The target is an acid phosphatase from Actinomycetes, possibly a single domain of it: MPRLLPAALTALALIVPAPPATAAQTRKLPSESVWLADVHADMVGSRAFLADRVASAVAGERLAINLDIDNTSLATHYAPQQPVRVVRRFARFAHRHGVAVFFNTGRDDTEAAKMQRLLGKAGFPVDRVCTRHVDEDVVVSKQRCRQSFVDSGFTVVANVGNRSTDFVGSDYERAFRLPSYGNKLS

The starting binder is a 120-residue nanobody: QVQLVESGGALVQPGGSLRLSCAASGRTSDIINMRWYRQAPGKEREWVAYITVRGSRTLYEDSVKGRFTISRDDARNTVYLQMNSLKPEDTAVYYCAAYLWENFIEISYWGQGTQVTVSS

The site spans a target strand (R128 to C130), neighboring loops carrying H133 and D171, and helical stretches from A112 to Q116 and V140 to S152. The binder's CDR3 loop lies against the strand, while CDR1 and CDR2 mainly face the longer helical stretch.

Numbering is sequential along each chain and follows no antibody scheme. Of the residues named here, those up to 108 are the binder's and those from 112 onward are the target's. All structures and binding outcomes are in silico predictions, reflecting a model's assessment of the interface. Each variant is made from, and compared with, the best design so far, called the parent sequence.

## Variant 1: Y50V+L59V+Y99R

Y50 rests on Q147 and hydrogen-bonds to D151, L59 grazes Q147, and Y99 contacts H133 and R144. The modelled interaction gets much weaker, and no reliable pose emerges. Valine probably cannot replace the reach of Y50, and R99 may repel R144.

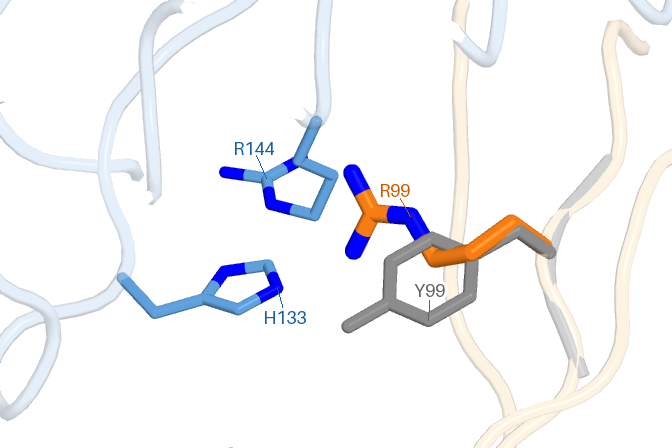
Y99R is overlaid on the parent's pose near H133 and R144, with the old side chain gray, the new one orange and target residues blue. Here and below, any dashes link polar atoms that lie close in one sampled model; a bond that most other predictions lack is treated as absent in the text.

## Variant 2: R57N+W101Q+F104Q

R57 forms a salt bridge with D171. W101 lies against R128, C130, S148 and F149, and F104 against A113, Q116 and V129. The calculation strongly disfavors this variant and cannot place it confidently, plausibly because two aromatic surfaces and a charge pair vanish together.

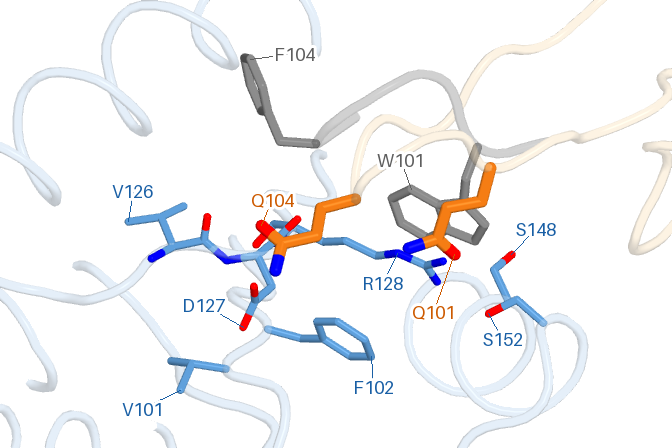
W101Q and F104Q are overlaid on the parent's pose near D127, R128 and S148.

## Variant 3: I32N+W101H+F104M

I32 touches S148, D151 and S152, while W101 and F104 cover the strand. These edits are expected to hurt greatly. The pose is uncertain, but N32 and H101 would offer less nonpolar surface.

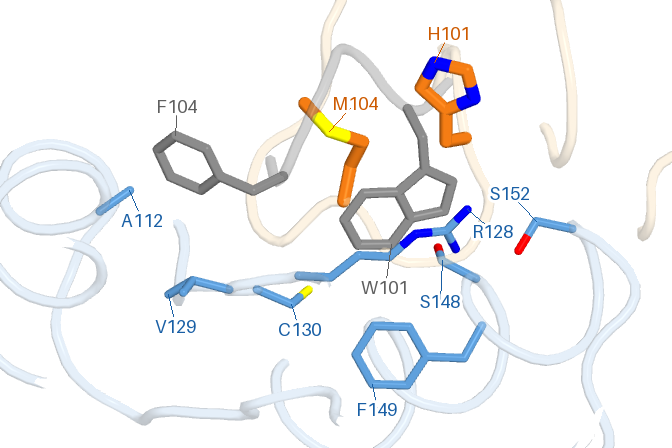
W101H and F104M are overlaid on the parent's pose near V129, C130 and F149.

## Variant 4: Y50H+R57L+L59F

Y50 and R57 engage the acidic D151 and D171, and L59 brushes Q147. This variant underperforms in silico. H50 and F59 both rest on Q147, but L57 finds no steady partner, suggesting that packing here cannot replace the lost polar bonds.

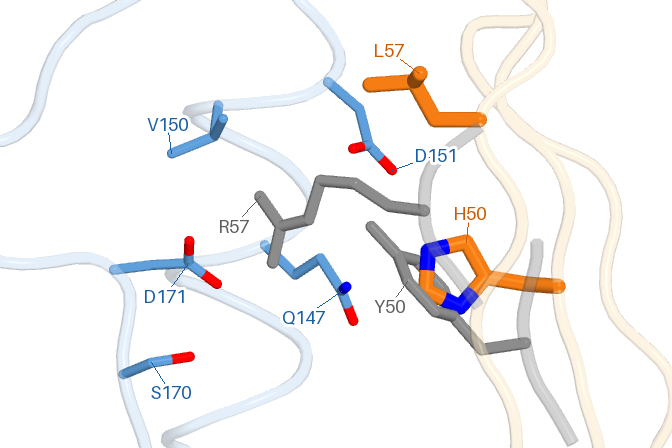
Y50H and R57L are shown with Q147, D151 and D171.

## Variant 5: T52G+G55S+F104V+I105L

T52 leans on D151, G55 has no steady contact, F104 pairs its backbone with V129, and I105 grazes A112 and V129. The modelled interaction gets stronger, and this becomes the parent sequence.

S55 now hydrogen-bonds to D151, perhaps given room by G52. V104 keeps the backbone bond and contacts Q116 and V126 through V129, while L105 settles on A112. Valine's preference for extended backbone may suit this strand pairing, though no single edit can take the credit.

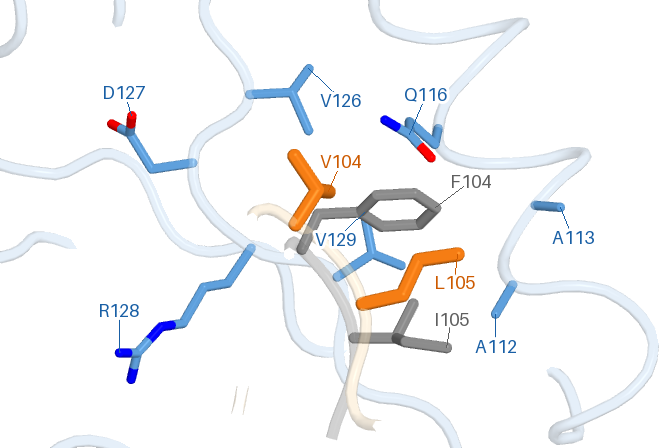
F104V and I105L are shown with A112, Q116 and V126 through V129.

## Variant 6: R57Q+V104D+E106L

R57 pairs with D171, V104 lines the strand, and E106 lightly touches C130, R144 and S148. The combination is predicted to be very harmful, leaving no dependable pose. It removes a salt bridge and would put D104 near D127, a likely repulsion.

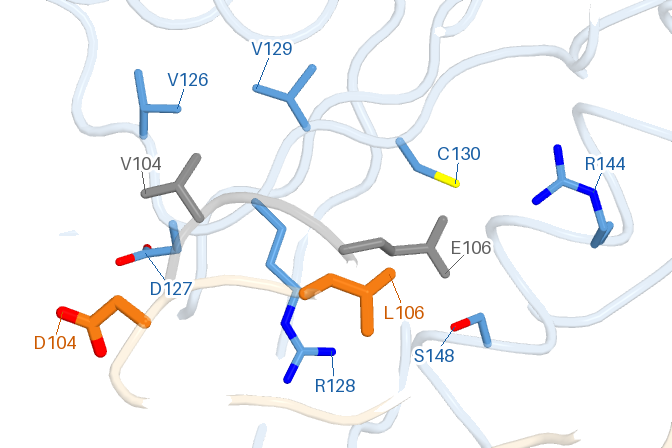
V104D and E106L are overlaid on the parent's pose near D127, V129 and R144.

## Variant 7: V53S+R57K+Y99D

V53 has no steady partner, R57 contacts Q147 and D171, and Y99 now only grazes H133. The modelled interaction gets weaker. Yet K57 keeps both contacts and adds a hydrogen bond to S170, D99 pairs with R144, and S53 brushes D151. I32 loses packing on D151 and S152, but the contacts do not clearly explain the result.

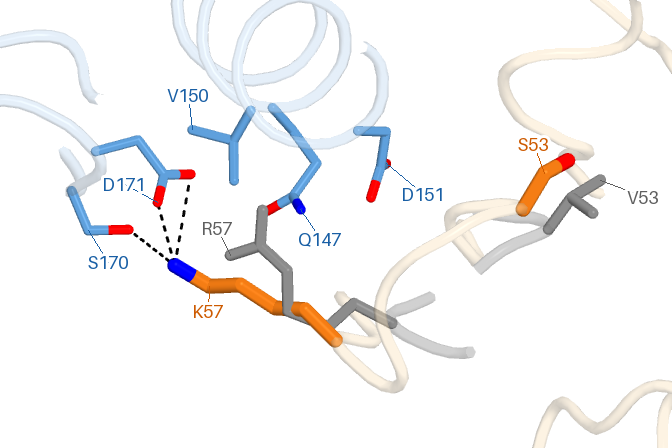
V53S and R57K are shown with D151, S170 and D171.

## Variant 8: S55H+R57T+V104L

S55 bonds to D151, R57 to D171, and V104 to the V129 backbone. The variant underperforms badly in silico, with no trustworthy pose. Disturbing both CDR2 links to acidic residues could suffice, so the effect of leucine remains unknown.

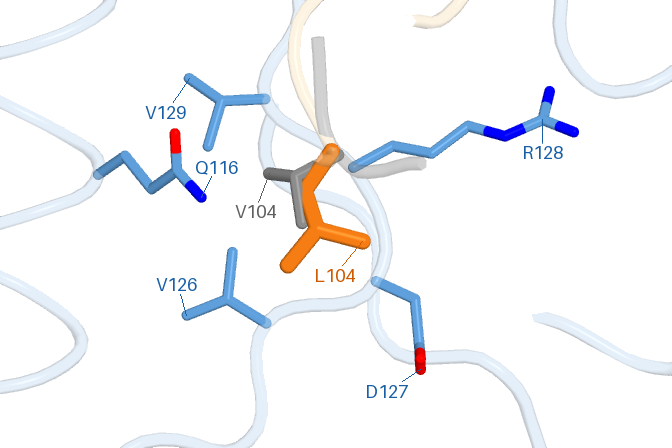
V104L is shown with Q116 and V126 through V129.

## Variant 9: I32L+S55Y+L59F+W101R

I32 and S55 meet D151, L59 rests on Q143, R144 and Q147, and W101 covers the strand and F149. These edits are strongly disfavored by the calculation. The pose is unresolved, but R101 would bring positive charge beside R128, and Y55 may be too bulky.

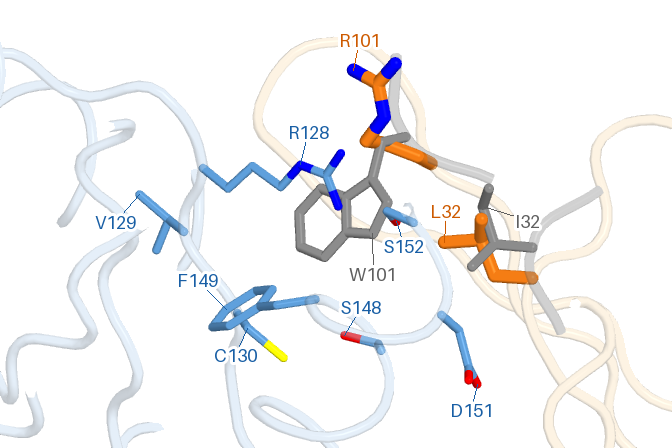
I32L and W101R are shown with R128, F149 and D151.

## Variant 10: R35L+S55R+R57Y+N103D

R35 hydrogen-bonds to H133, S55 and R57 hold D151 and D171, and N103 skims D127 and R128. The modelled interaction gets far weaker. The binder adopts a different pose, with L35 on V168, Y57 on V140, and no steady partners for R55 or D103. The lost polar bonds may have set its orientation.

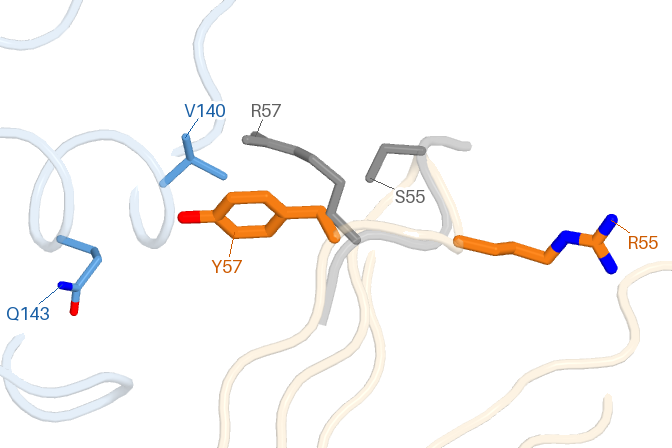
S55R and R57Y are shown with V140 and Q143, with the parent overlaid on the new pose.

## Variant 11: G52S+S55G+S56G+R57K

G52 grazes D151, S55 hydrogen-bonds to it, S56 has no steady contact, and R57 pairs with D171. This set is expected to hurt considerably. S52 packs against D151 and K57 keeps the salt bridge, but G55 loses contact. The missing hydrogen bond and a floppier loop with adjacent glycines are plausible causes.

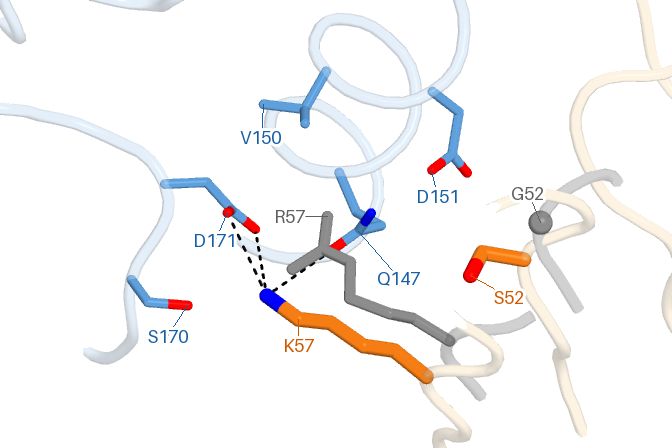
G52S and R57K are shown with Q147, D151 and D171.

## Variant 12: Y50H+L59Q+W101E

Y50 and L59 both lie on R144 and Q147, and W101 spans the strand and F149. The edits are predicted to be highly harmful, and the binder cannot be placed reliably. Glutamate is probably a poor substitute for tryptophan's broad ring.

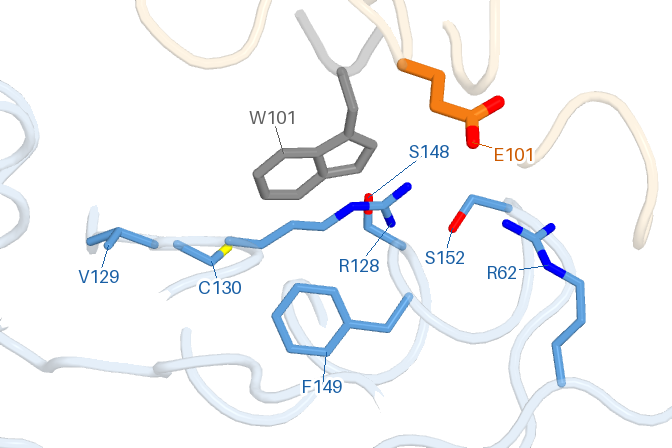
W101E is overlaid on the parent's pose near R128, C130 and F149.

## Variant 13: N33T+R57K+Y99D

N33 brushes S148, R57 contacts Q147 and D171, and Y99 grazes H133. This variant outperforms in silico and becomes the parent sequence.

K57 bonds to both S170 and D171, while T33 and D99 make only light contact. Elsewhere, I32 gains packing on S148, and R35 no longer sits close to the like-charged R144, which may help. Variant 7 shares R57K+Y99D, so the different outcomes trace to positions 33 and 53.

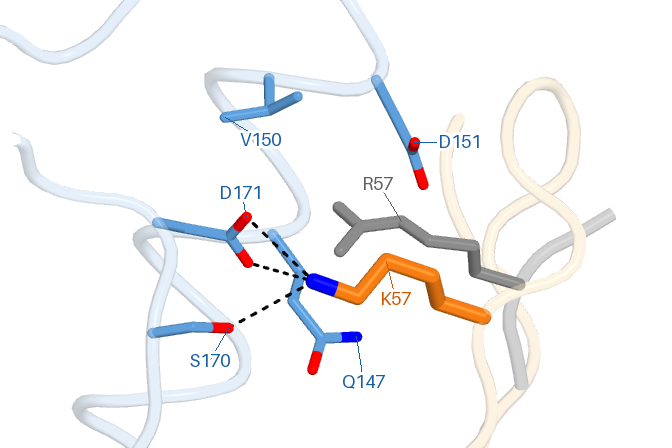
R57K is shown with S170 and D171.

## Variant 14: R35H+Y50N+V104E

R35 bonds to H133, Y50 now contacts E136, V140 and R144, and V104 lies along the strand. The modelled interaction gets much weaker, without a convincing pose. Shorter side chains at 35 and 50 may miss their partners, and E104 may repel D127.

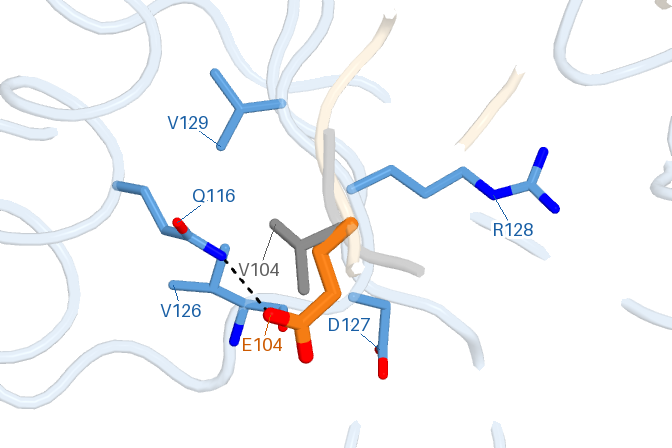
V104E is shown with Q116, D127 and V129.

## Variant 15: G52R+D99L+S108L

G52 lightly touches D151, as D99 and S108 do H133. The calculation heavily disfavors the variant and yields no firm pose. Such light contacts explain little, though arginine may not fit in glycine's place.

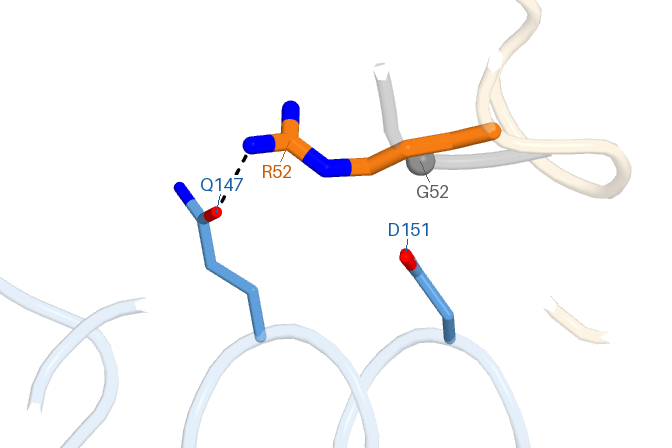
G52R is shown with Q147 and D151.

## Variant 16: I32V+V53S+N103G

I32 rests on S148 and S152, V53 grazes D151, and N103 skims D127 and R128. Together the edits are expected to help, and they enter the parent sequence.

V32 adds contact with D151, while S53 and G103 stay peripheral. V104 gains packing on V126, and framework residue W47 gains a backbone hydrogen bond to D135. Smaller side chains may let the binder seat better. V53S also appears in variant 7, so it is no guarantee of improvement.

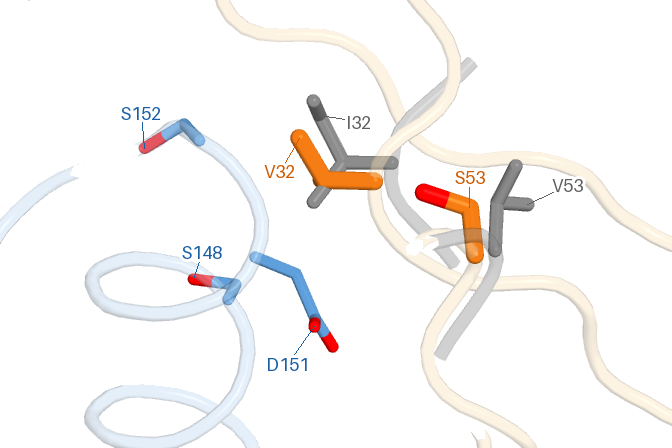
I32V and V53S are shown with S148, D151 and S152.

## Variant 17: S53T+R54K+L59I

S53 brushes D151, R54 packs against it, and L59 rests on Q143 and R144. The edits are predicted to be harmless but bring no clear gain, so the parent sequence stays. K54 and I59 keep the same partners. T53 adds a backbone hydrogen bond to D151, perhaps offset by loss of the W47 bond to D135.

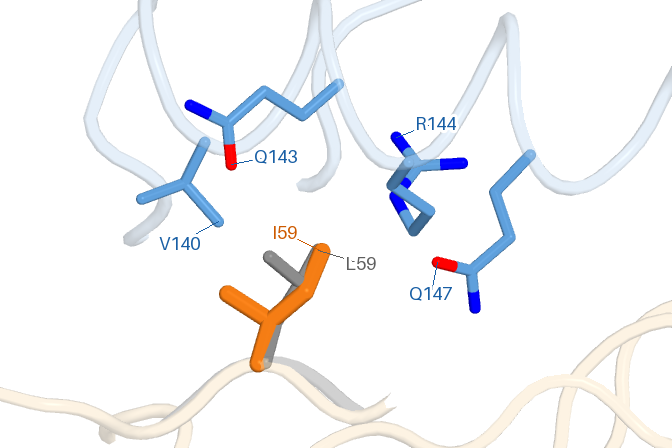
L59I is shown with Q143 and R144.

## Variant 18: R35I+I51V+R54K

R35 lies on H133, I51 has no steady contact, and R54 touches D151. The variant underperforms severely in silico. The pose shifts: I35 meets V168, V51 and K54 lack steady partners, and V32 leaves S148 and S152. Since R54K is tolerated in variant 17, R35I is the likeliest cause.

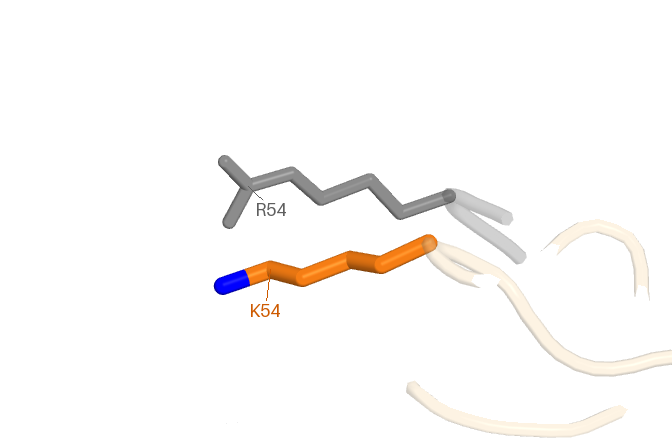
R54K is shown with the parent overlaid on the new pose and no target residue near enough to draw.

## What the predictions favor

The best design is variant 16, which also carries the edits of variants 5 and 13 and far outperforms the start in silico: QVQLVESGGALVQPGGSLRLSCAASGRTSDIVTMRWYRQAPGKEREWVAYIGSRSSKTLYEDSVKGRFTISRDDARNTVYLQMNSLKPEDTAVYYCAADLWEGVLEISYWGQGTQVTVSS

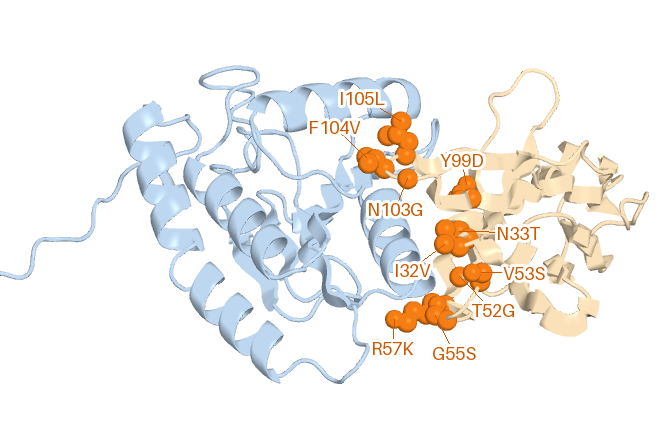
The final complex shows the target in pale blue, the binder in pale orange, and side chains that differ from the start as orange spheres.

Because edits always come in groups, preferences at single positions are inferences. Along the target strand, the predictions favor a large aromatic, W101, against C130 and F149. They also favor a compact hydrophobic V104 pairing its backbone with V129, next to L105 on A112 and A113.

At the target's acidic residues, they favor a small hydrogen-bond donor, S55, for D151 and a positive side chain at 57 for D171. V32, Y50 and L59 supply packing along the longer helical stretch, where the acidic E106 pairs with R144. R35 and D99 meet H133, and the long arginine appears to help hold the orientation.

The predictions argue against replacing W101, Y50 or R35, removing the charge at 57, adding bulk at 52 or 55, or putting an acid at 104. Every variant with one of these edits is predicted to bind more weakly than its parent.